# Designing a minibinder against an ArsR-type helix-turn-helix protein

The target is a bacterial HTH arsR-type domain-containing protein.

Target sequence: MDSSHAVRALSALSQETRLAVFRLLVRAGSEGLAAGRIAEALGVALPTLSFHLKELAQAGLVTSRAQSRFVIYTADYDQMSALLGFLTENCCRGIAAADPATDACCEPVGACEGTPS

Starting binder: SSMEAVKVALELAEALAKGGGTEELLEIVRSSDLSEKLKEVLERAIKSGDPEEFRKAFKALLEKMFFGS

Folding the sequences together gives this model.
């Protein structure tokens, strides 16, 4: 995950409704939820929810699948893991320039600068 | 709050995208409304540069975002 992708994902979560939707889907696990159930749980009108689900999907945070006549939304766990990896690796970059002992966290400055996540 | 955790994570990510250093990251954490325990864990990681401390700190931050009350 590069910095542009990480910022877009966090920006998509920086809205009360989108954060609430995402958290609900994380709790629902791999089963996910249909849009009608999400709307009912959060008290949000379906057109408003559809907009927010689109924003979350465009940021790579949710995926959807057809199941019978419903569309089921799920949180993308691989994207959550990738976000953790980005923050961990890139917080070390400035520190690594001053201390080579942080090799396990981040490569020496040249390598970290050459391959930002 | 969970929204505060999102704001802090976003500010840290934006600072990192611009090549921000230790001092900028510490200021973001110190000026936040995160719990004192979470601030302490984040500051310790940023000051130490220890990969284990970073993973622990950011895992705690993301858990607050997604599972915290």
């Amino acid at each position: 995950m590069d910095s542009s992708h990480a910022v877009r994902a966090l920006s998509a979560l920086s809205q009360e409704t989108r954060l609430a939707v995402f958290r609900l889907l994380v709790r629902a696990g791999s089963e996910g939820l249909a849009a009608g159930r999400i709307a009912e749980a959060l008290g949000v009108a379906l057109p408003t929810l559809s907009f927010h689900l689109k924003e979350l999907a465009q940021a790579g945070l949710v995926t959807s699948r057809a199941q019978s006549r419903f569309v089921i939304y799920t949180a993308d766990y691989d994207q959550m893991s990738a976000l953790l990896g980005f923050l961990t690796e890139n917080c070390c970059r400035g520190i690594a320039a001053a201390d080579p002992a942080t090799d396990a966290c981040c490569e020496p400055v040249g390598a970290c600068e050459g391959t930002p996540s | 709050s969970s929204m505060e955790a999102v704001k802090v994570a976003l500010e840290l990510a934006e600072a990192l995208a611009k090549g921000g250093g230790t001092e900028e990251l510490l200021e973001i954490v110190r000026s936040s409304d995160l719990s004192e325990k979470l601030k302490e864990v984040l500051e310790r990681a940023i000051k130490s540069g220890d990969p284990e401390e970073f993973r622990k700190a950011f895992k705690a931050l993301l858990e607050k975002m997604f599972f915290g009350s």

All structures and binding effects described here are inferred by computation, and none has been observed.

1. The first change is L10->I, in the binder's first helix, where leucine rests against target V7, L10 and S11. Computed binding goes down sharply, and no reliable bound structure emerges. Isoleucine has the same atoms as leucine but branches closer to the backbone, so shape is the likely problem. The starting design remains the baseline, the best design so far.

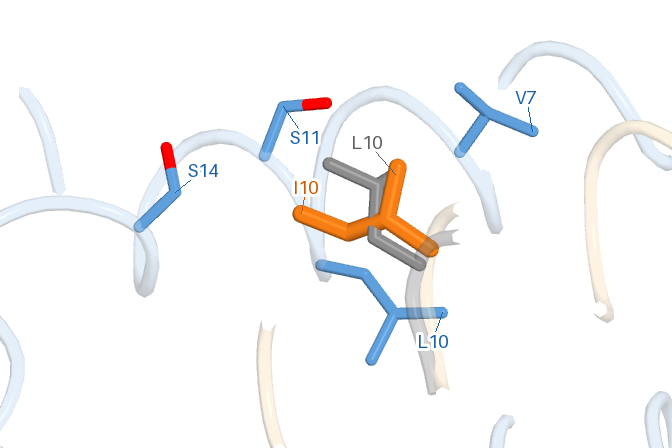
Binder L10->I beside target V7, L10, S11 and S14, with the old side chain gray, the new one orange and target residues blue. Each close-up shows one of several predicted models, with close polar atoms joined by dashes; the text goes by what most predictions agree on, which may be fewer bonds.

2. L10->F puts an aromatic ring in place of the same leucine, facing target V7, L10 and S11. The design ranks far worse and is set aside. Its placement on the target is too uncertain to read contacts from, but a rigid ring may be too bulky here.

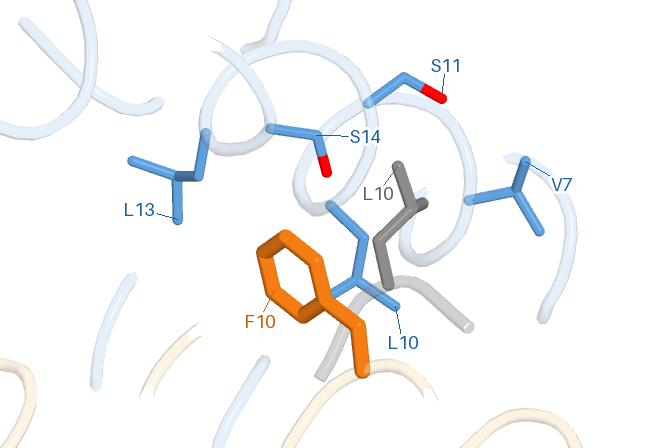
Binder L10->F with target V7, L10, S11, L13 and S14.

3. In the binder's fourth helix, F58->L replaces a ring that lies on target L87, T88 and C91. The calculation strongly disfavors it and yields no dependable complex. Leucine is still hydrophobic, but probably cannot cover this patch as the broad ring does. F58 stays.

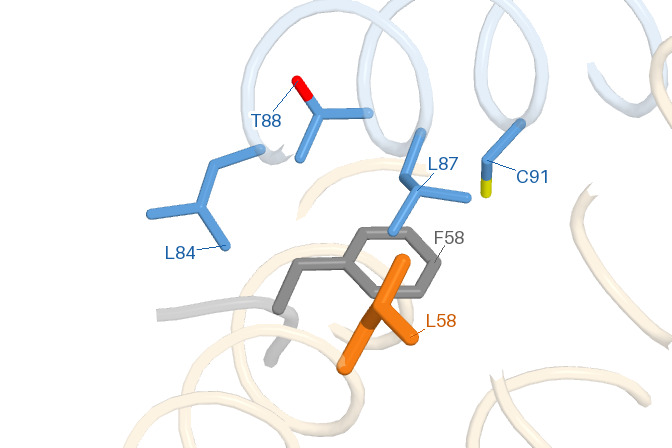
Binder F58->L with target L84, L87, T88 and C91.

4. L16->F enlarges a first-helix residue that touches target N90 and C91. It is predicted to be harmful and is dropped. The ring keeps these partners and adds target F86 and L87, while binder A13 also reaches F86. The contacts do not explain the loss, a reminder that touching more need not mean fitting better.

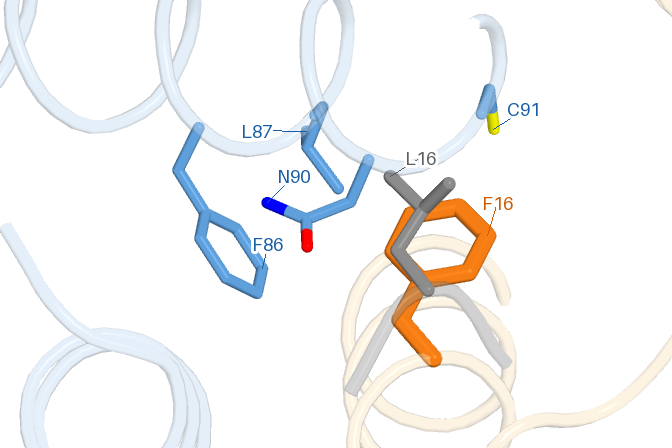
Binder L16->F with target F86, L87, N90 and C91.

5. F54->R exchanges a fourth-helix ring, packed against target C91, C92 and I95, for a long, charged side chain. Computed binding goes up, and this becomes the baseline. Arginine retains only C91. Elsewhere, binder L16 gains target L87 and binder K59 gains L84, while binder F58 loses C91 and the backbone of binder G68 loses its hydrogen bond to target R23. The cause is unclear, though a flexible side chain may let the helices settle more comfortably.

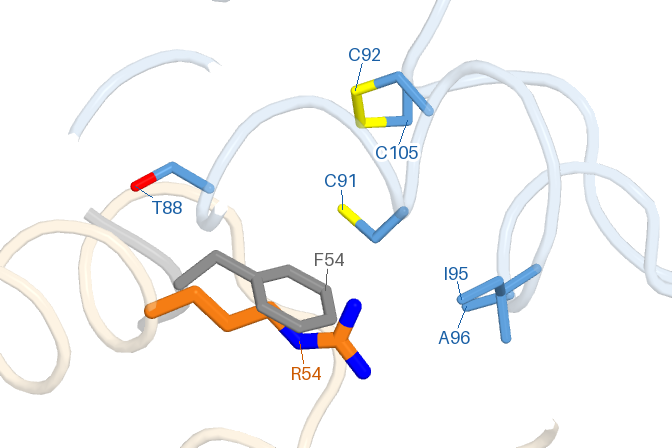
Binder F54->R with target T88, C91, C92, I95, A96 and C105.

6. F67->Y adds a hydroxyl to the ring at the end of the fourth helix, which touches target V26. The change is predicted to be harmless, with no clear gain, and is not kept. Tyrosine still meets V26, and binder G68 recovers its backbone hydrogen bond to target R23. The ring probably does the same job either way.

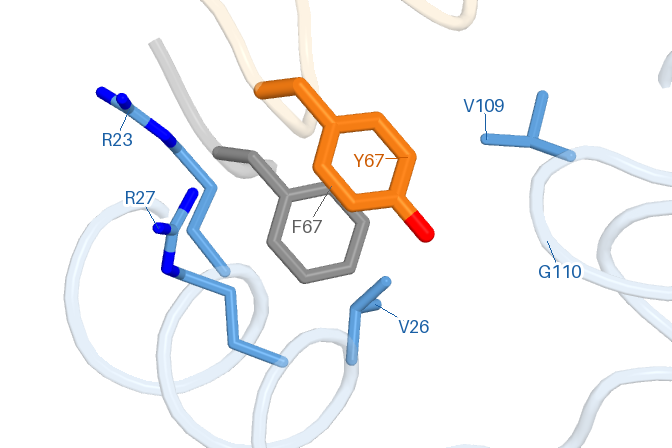
Binder F67->Y with target R23, V26, R27, V109 and G110.

7. L10->F is now tried on the baseline carrying R54, where the leucine still contacts target V7, L10 and S11. Computed binding drops steeply, again without a trustworthy bound structure. The change at position 54 has apparently made no room for a ring here, and leucine stays.

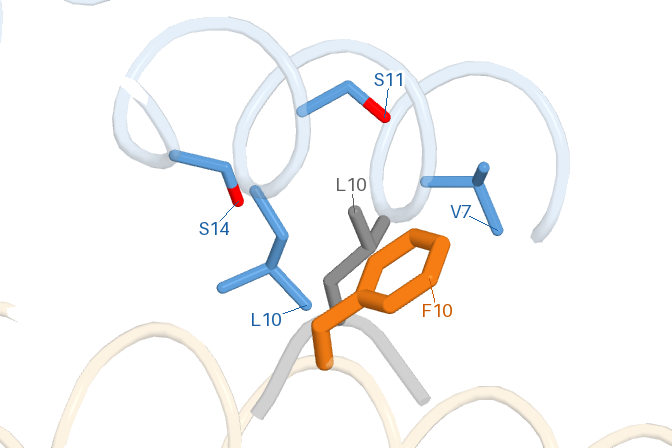
Binder L10->F with target V7, L10, S11 and S14.

8. L10->M offers an unbranched, flexible side chain to that same patch of target V7, L10 and S11. It ranks far worse and is discarded. The binder cannot be placed with confidence, but since methionine is close to leucine in size and also nonpolar, those properties alone seem insufficient.

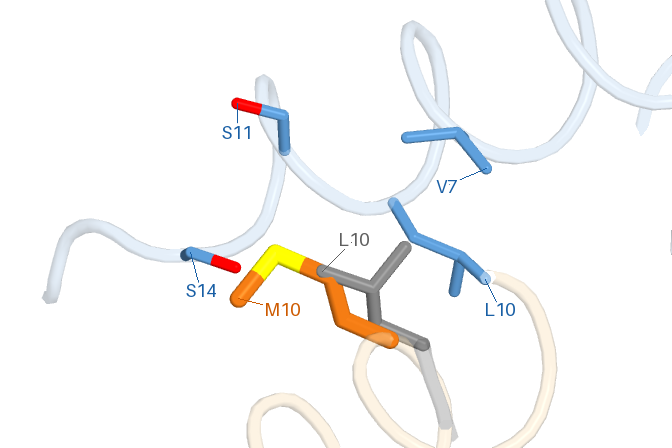
Binder L10->M with target V7, L10, S11 and S14.

9. This round applies L10->I to the current baseline, again replacing the leucine on target V7, L10 and S11. The calculation strongly disfavors it, so the baseline holds. This time the contacts can be read: isoleucine keeps target L10 and S11 but misses V7, and binder L16 loses a contact with target F86. Leucine's forked tip may span the patch in a way its isomer cannot.

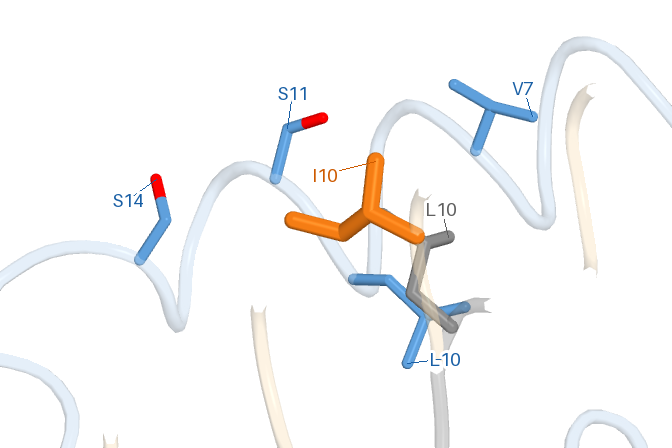
Binder L10->I with target V7, L10, S11 and S14.

10. F66->L shrinks a fourth-helix residue that sits against target L13, F22 and M80. Computed binding goes up substantially, and the change joins R54 in the baseline. Leucine keeps F22, gives up L13 and M80, and reaches V26. The backbones of binder L66 and G68 both gain hydrogen bonds to target R23. A smaller hydrophobic side chain plausibly lets this end of the binder seat better, bringing its carbonyls toward the arginine.

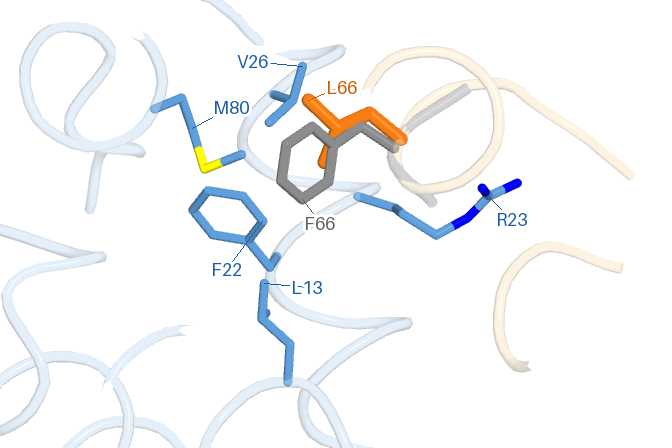
Binder F66->L with target L13, F22, R23, V26 and M80.

11. L16->F is tested on the updated baseline, where the leucine contacts target F86, L87 and N90. The design ranks worse, and leucine is retained. The ring holds F86 and N90 but loses L87. Taken with round 4, this suggests that the ring fits less well, whichever neighbors it reaches.

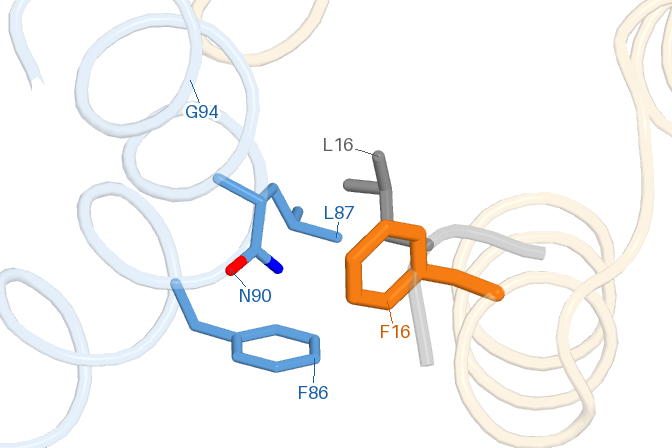
Binder L16->F with target F86, L87, N90 and G94.

12. L10->Q introduces a polar amide where the leucine now touches target V7 and L10. It is predicted to be harmful and is not adopted. Glutamine keeps only target L10. Like the earlier substitutes it lacks leucine's shape, and its amide is probably a poor partner for these nonpolar residues.

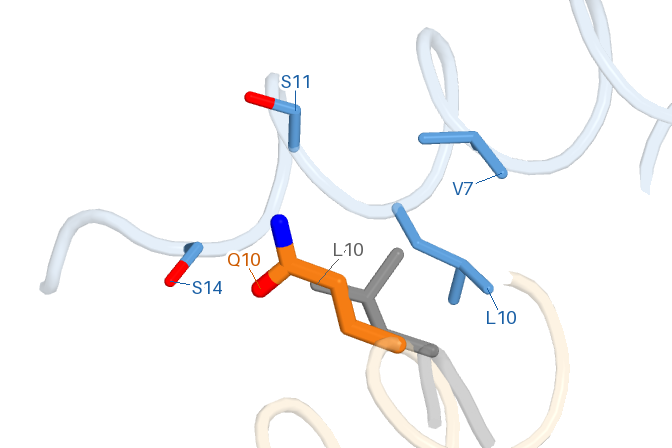
Binder L10->Q with target V7, L10, S11 and S14.

13. G19->Q adds a side chain in the loop after the first helix, where glycine makes no lasting contact with the target. The design ranks about level with the baseline, which is left unchanged. Glutamine finds no steady partner either, although binder L66 picks up target M80. This position probably lies too far from the target to matter much.

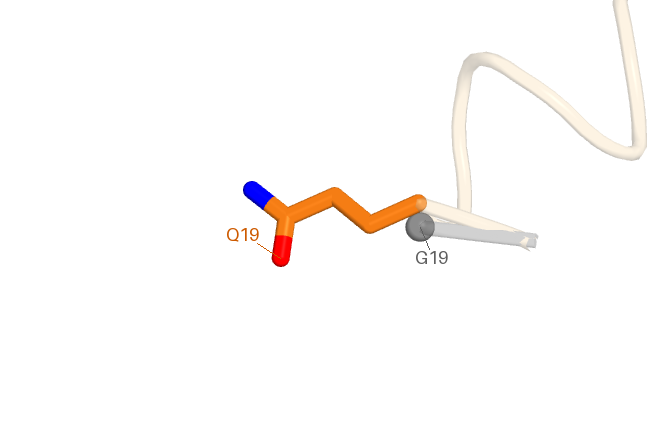
Binder G19->Q, with the old binder overlaid on the new pose and no target residue near enough to draw.

14. A17->E lengthens a first-helix residue that only grazes target S3. Computed binding goes down sharply, so alanine stays. Glutamate lies against target S3 and V7 and hydrogen-bonds to S4. Binder R54 gains target T88, but binder L66 loses V26. The new bond may not repay the cost of pulling a charge out of water beside a valine, and the extra bulk may shift the binder.

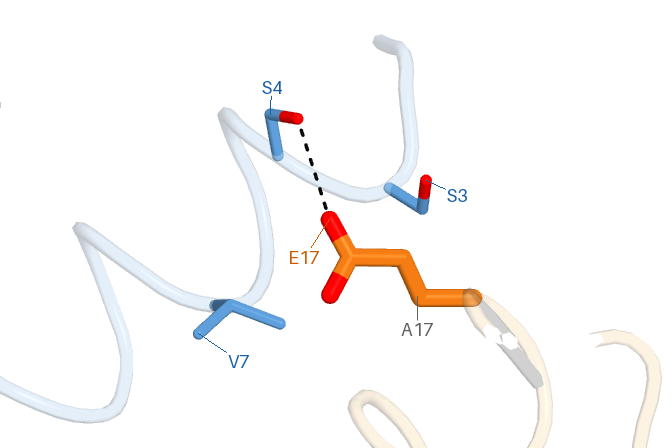
Binder A17->E with target S3, S4 and V7, the old binder overlaid on the new pose.

15. L16->Q puts a polar side chain in place of the leucine on target F86, L87 and N90. The calculation disfavors it, and it is left out. Glutamine hydrogen-bonds to the backbone of L87 and keeps N90, but leaves F86. Binder L62 gains target L87, while binder L66 trades V26 for M80. Since phenylalanine also ranks worse here, the site seems to prefer a medium-sized, nonpolar residue.

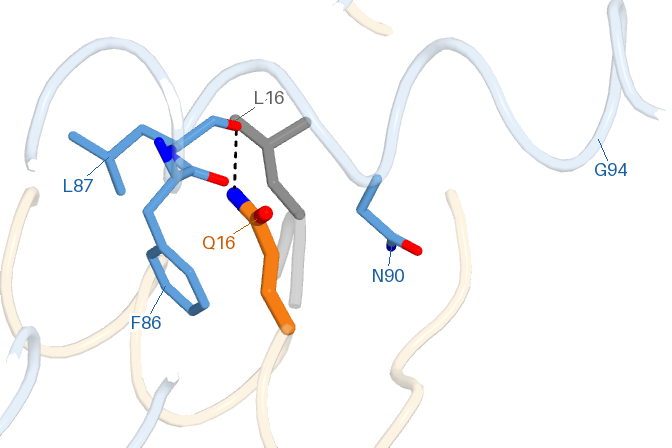
Binder L16->Q with target F86, L87, N90 and G94.

16. V6->I adds one carbon to a first-helix residue nestled against target L13, S14 and L19. The change is predicted to be very harmful and is not carried forward. Isoleucine keeps L13 and S14 but swaps L19 for target L10. Binder L10 gains target S11, and binder L66 loses V26. The site is probably tight enough that even this small addition displaces the helix.

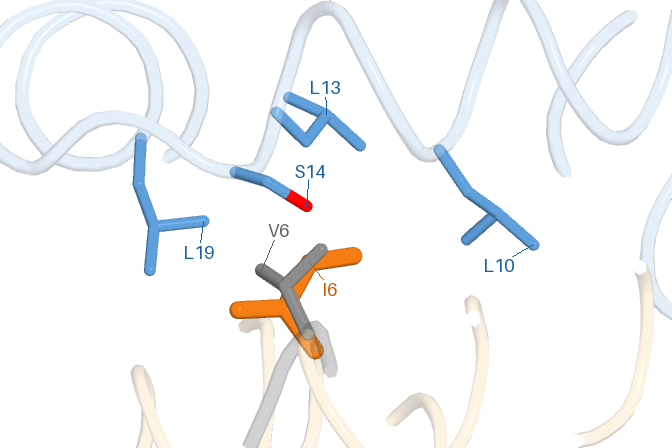
Binder V6->I with target L10, L13, S14 and L19.

17. G49->K places a long side chain in the loop before the fourth helix, where glycine has no stable target contact. The design ranks better, and the change is kept. Lysine lies against target I95, binder R54 hydrogen-bonds to the backbone of target T88, and binder L10 regains target S11. The lysine's hydrocarbon stem probably covers the isoleucine, which F54 once touched, while its charged tip can stay in water.

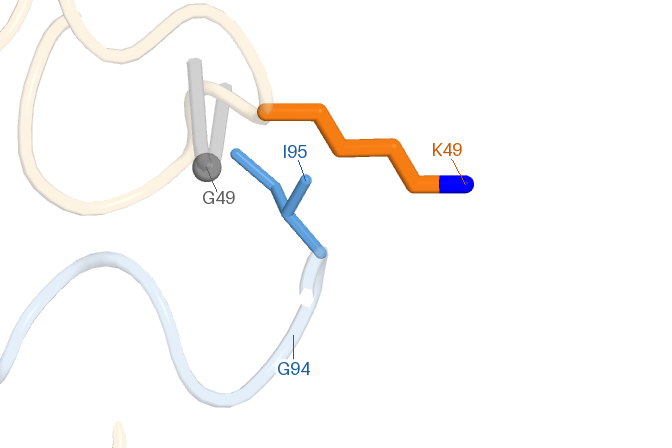
Binder G49->K with target G94 and I95, the old binder overlaid on the new pose.

The best design overall carries G49->K + F54->R + F66->L. It ranks far better than the start, and its interface is predicted with confidence.

Final binder: SSMEAVKVALELAEALAKGGGTEELLEIVRSSDLSEKLKEVLERAIKSKDPEERRKAFKALLEKMLFGS

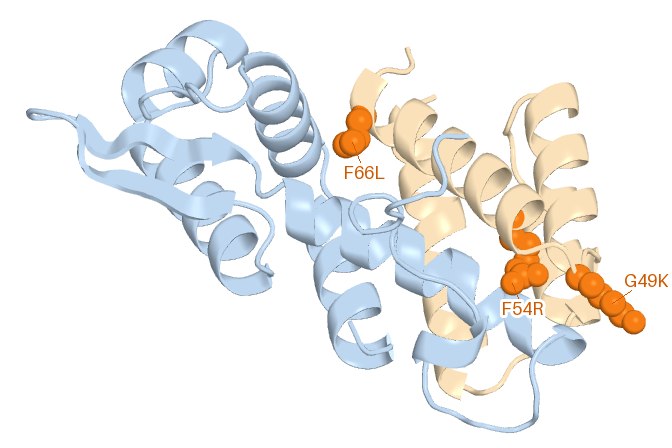
The final complex, with the target pale blue, the binder pale orange and the side chains that differ from the start as orange spheres.

The predictions favor a binder whose first and fourth helices present closely fitted nonpolar side chains. On the first, they favor valine at position 6 against target L13, S14 and L19, leucine at 10 against target V7, L10 and S11, and leucine at 16 beside target F86 and N90. Binder M3 also lies on target S14 through E16 and L19, but its importance is untested.

On the fourth helix, the calculation prefers a ring at position 58 over target L87, T88 and C91, but leucine at 66 against target F22, V26 and M80, with the nearby binder backbone accepting hydrogen bonds from target R23. Phenylalanine and tyrosine do about equally well at 67. Long, basic side chains are favored at 54 and 49, where they reach the target's T88 backbone, C92 and I95.

The changes predicted to be worth avoiding are isoleucine at binder position 6, any tested substitute at 10 or 16, glutamate at 17 and leucine at 58. In these models, an added contact or hydrogen bond does not reliably make up for a poorer fit.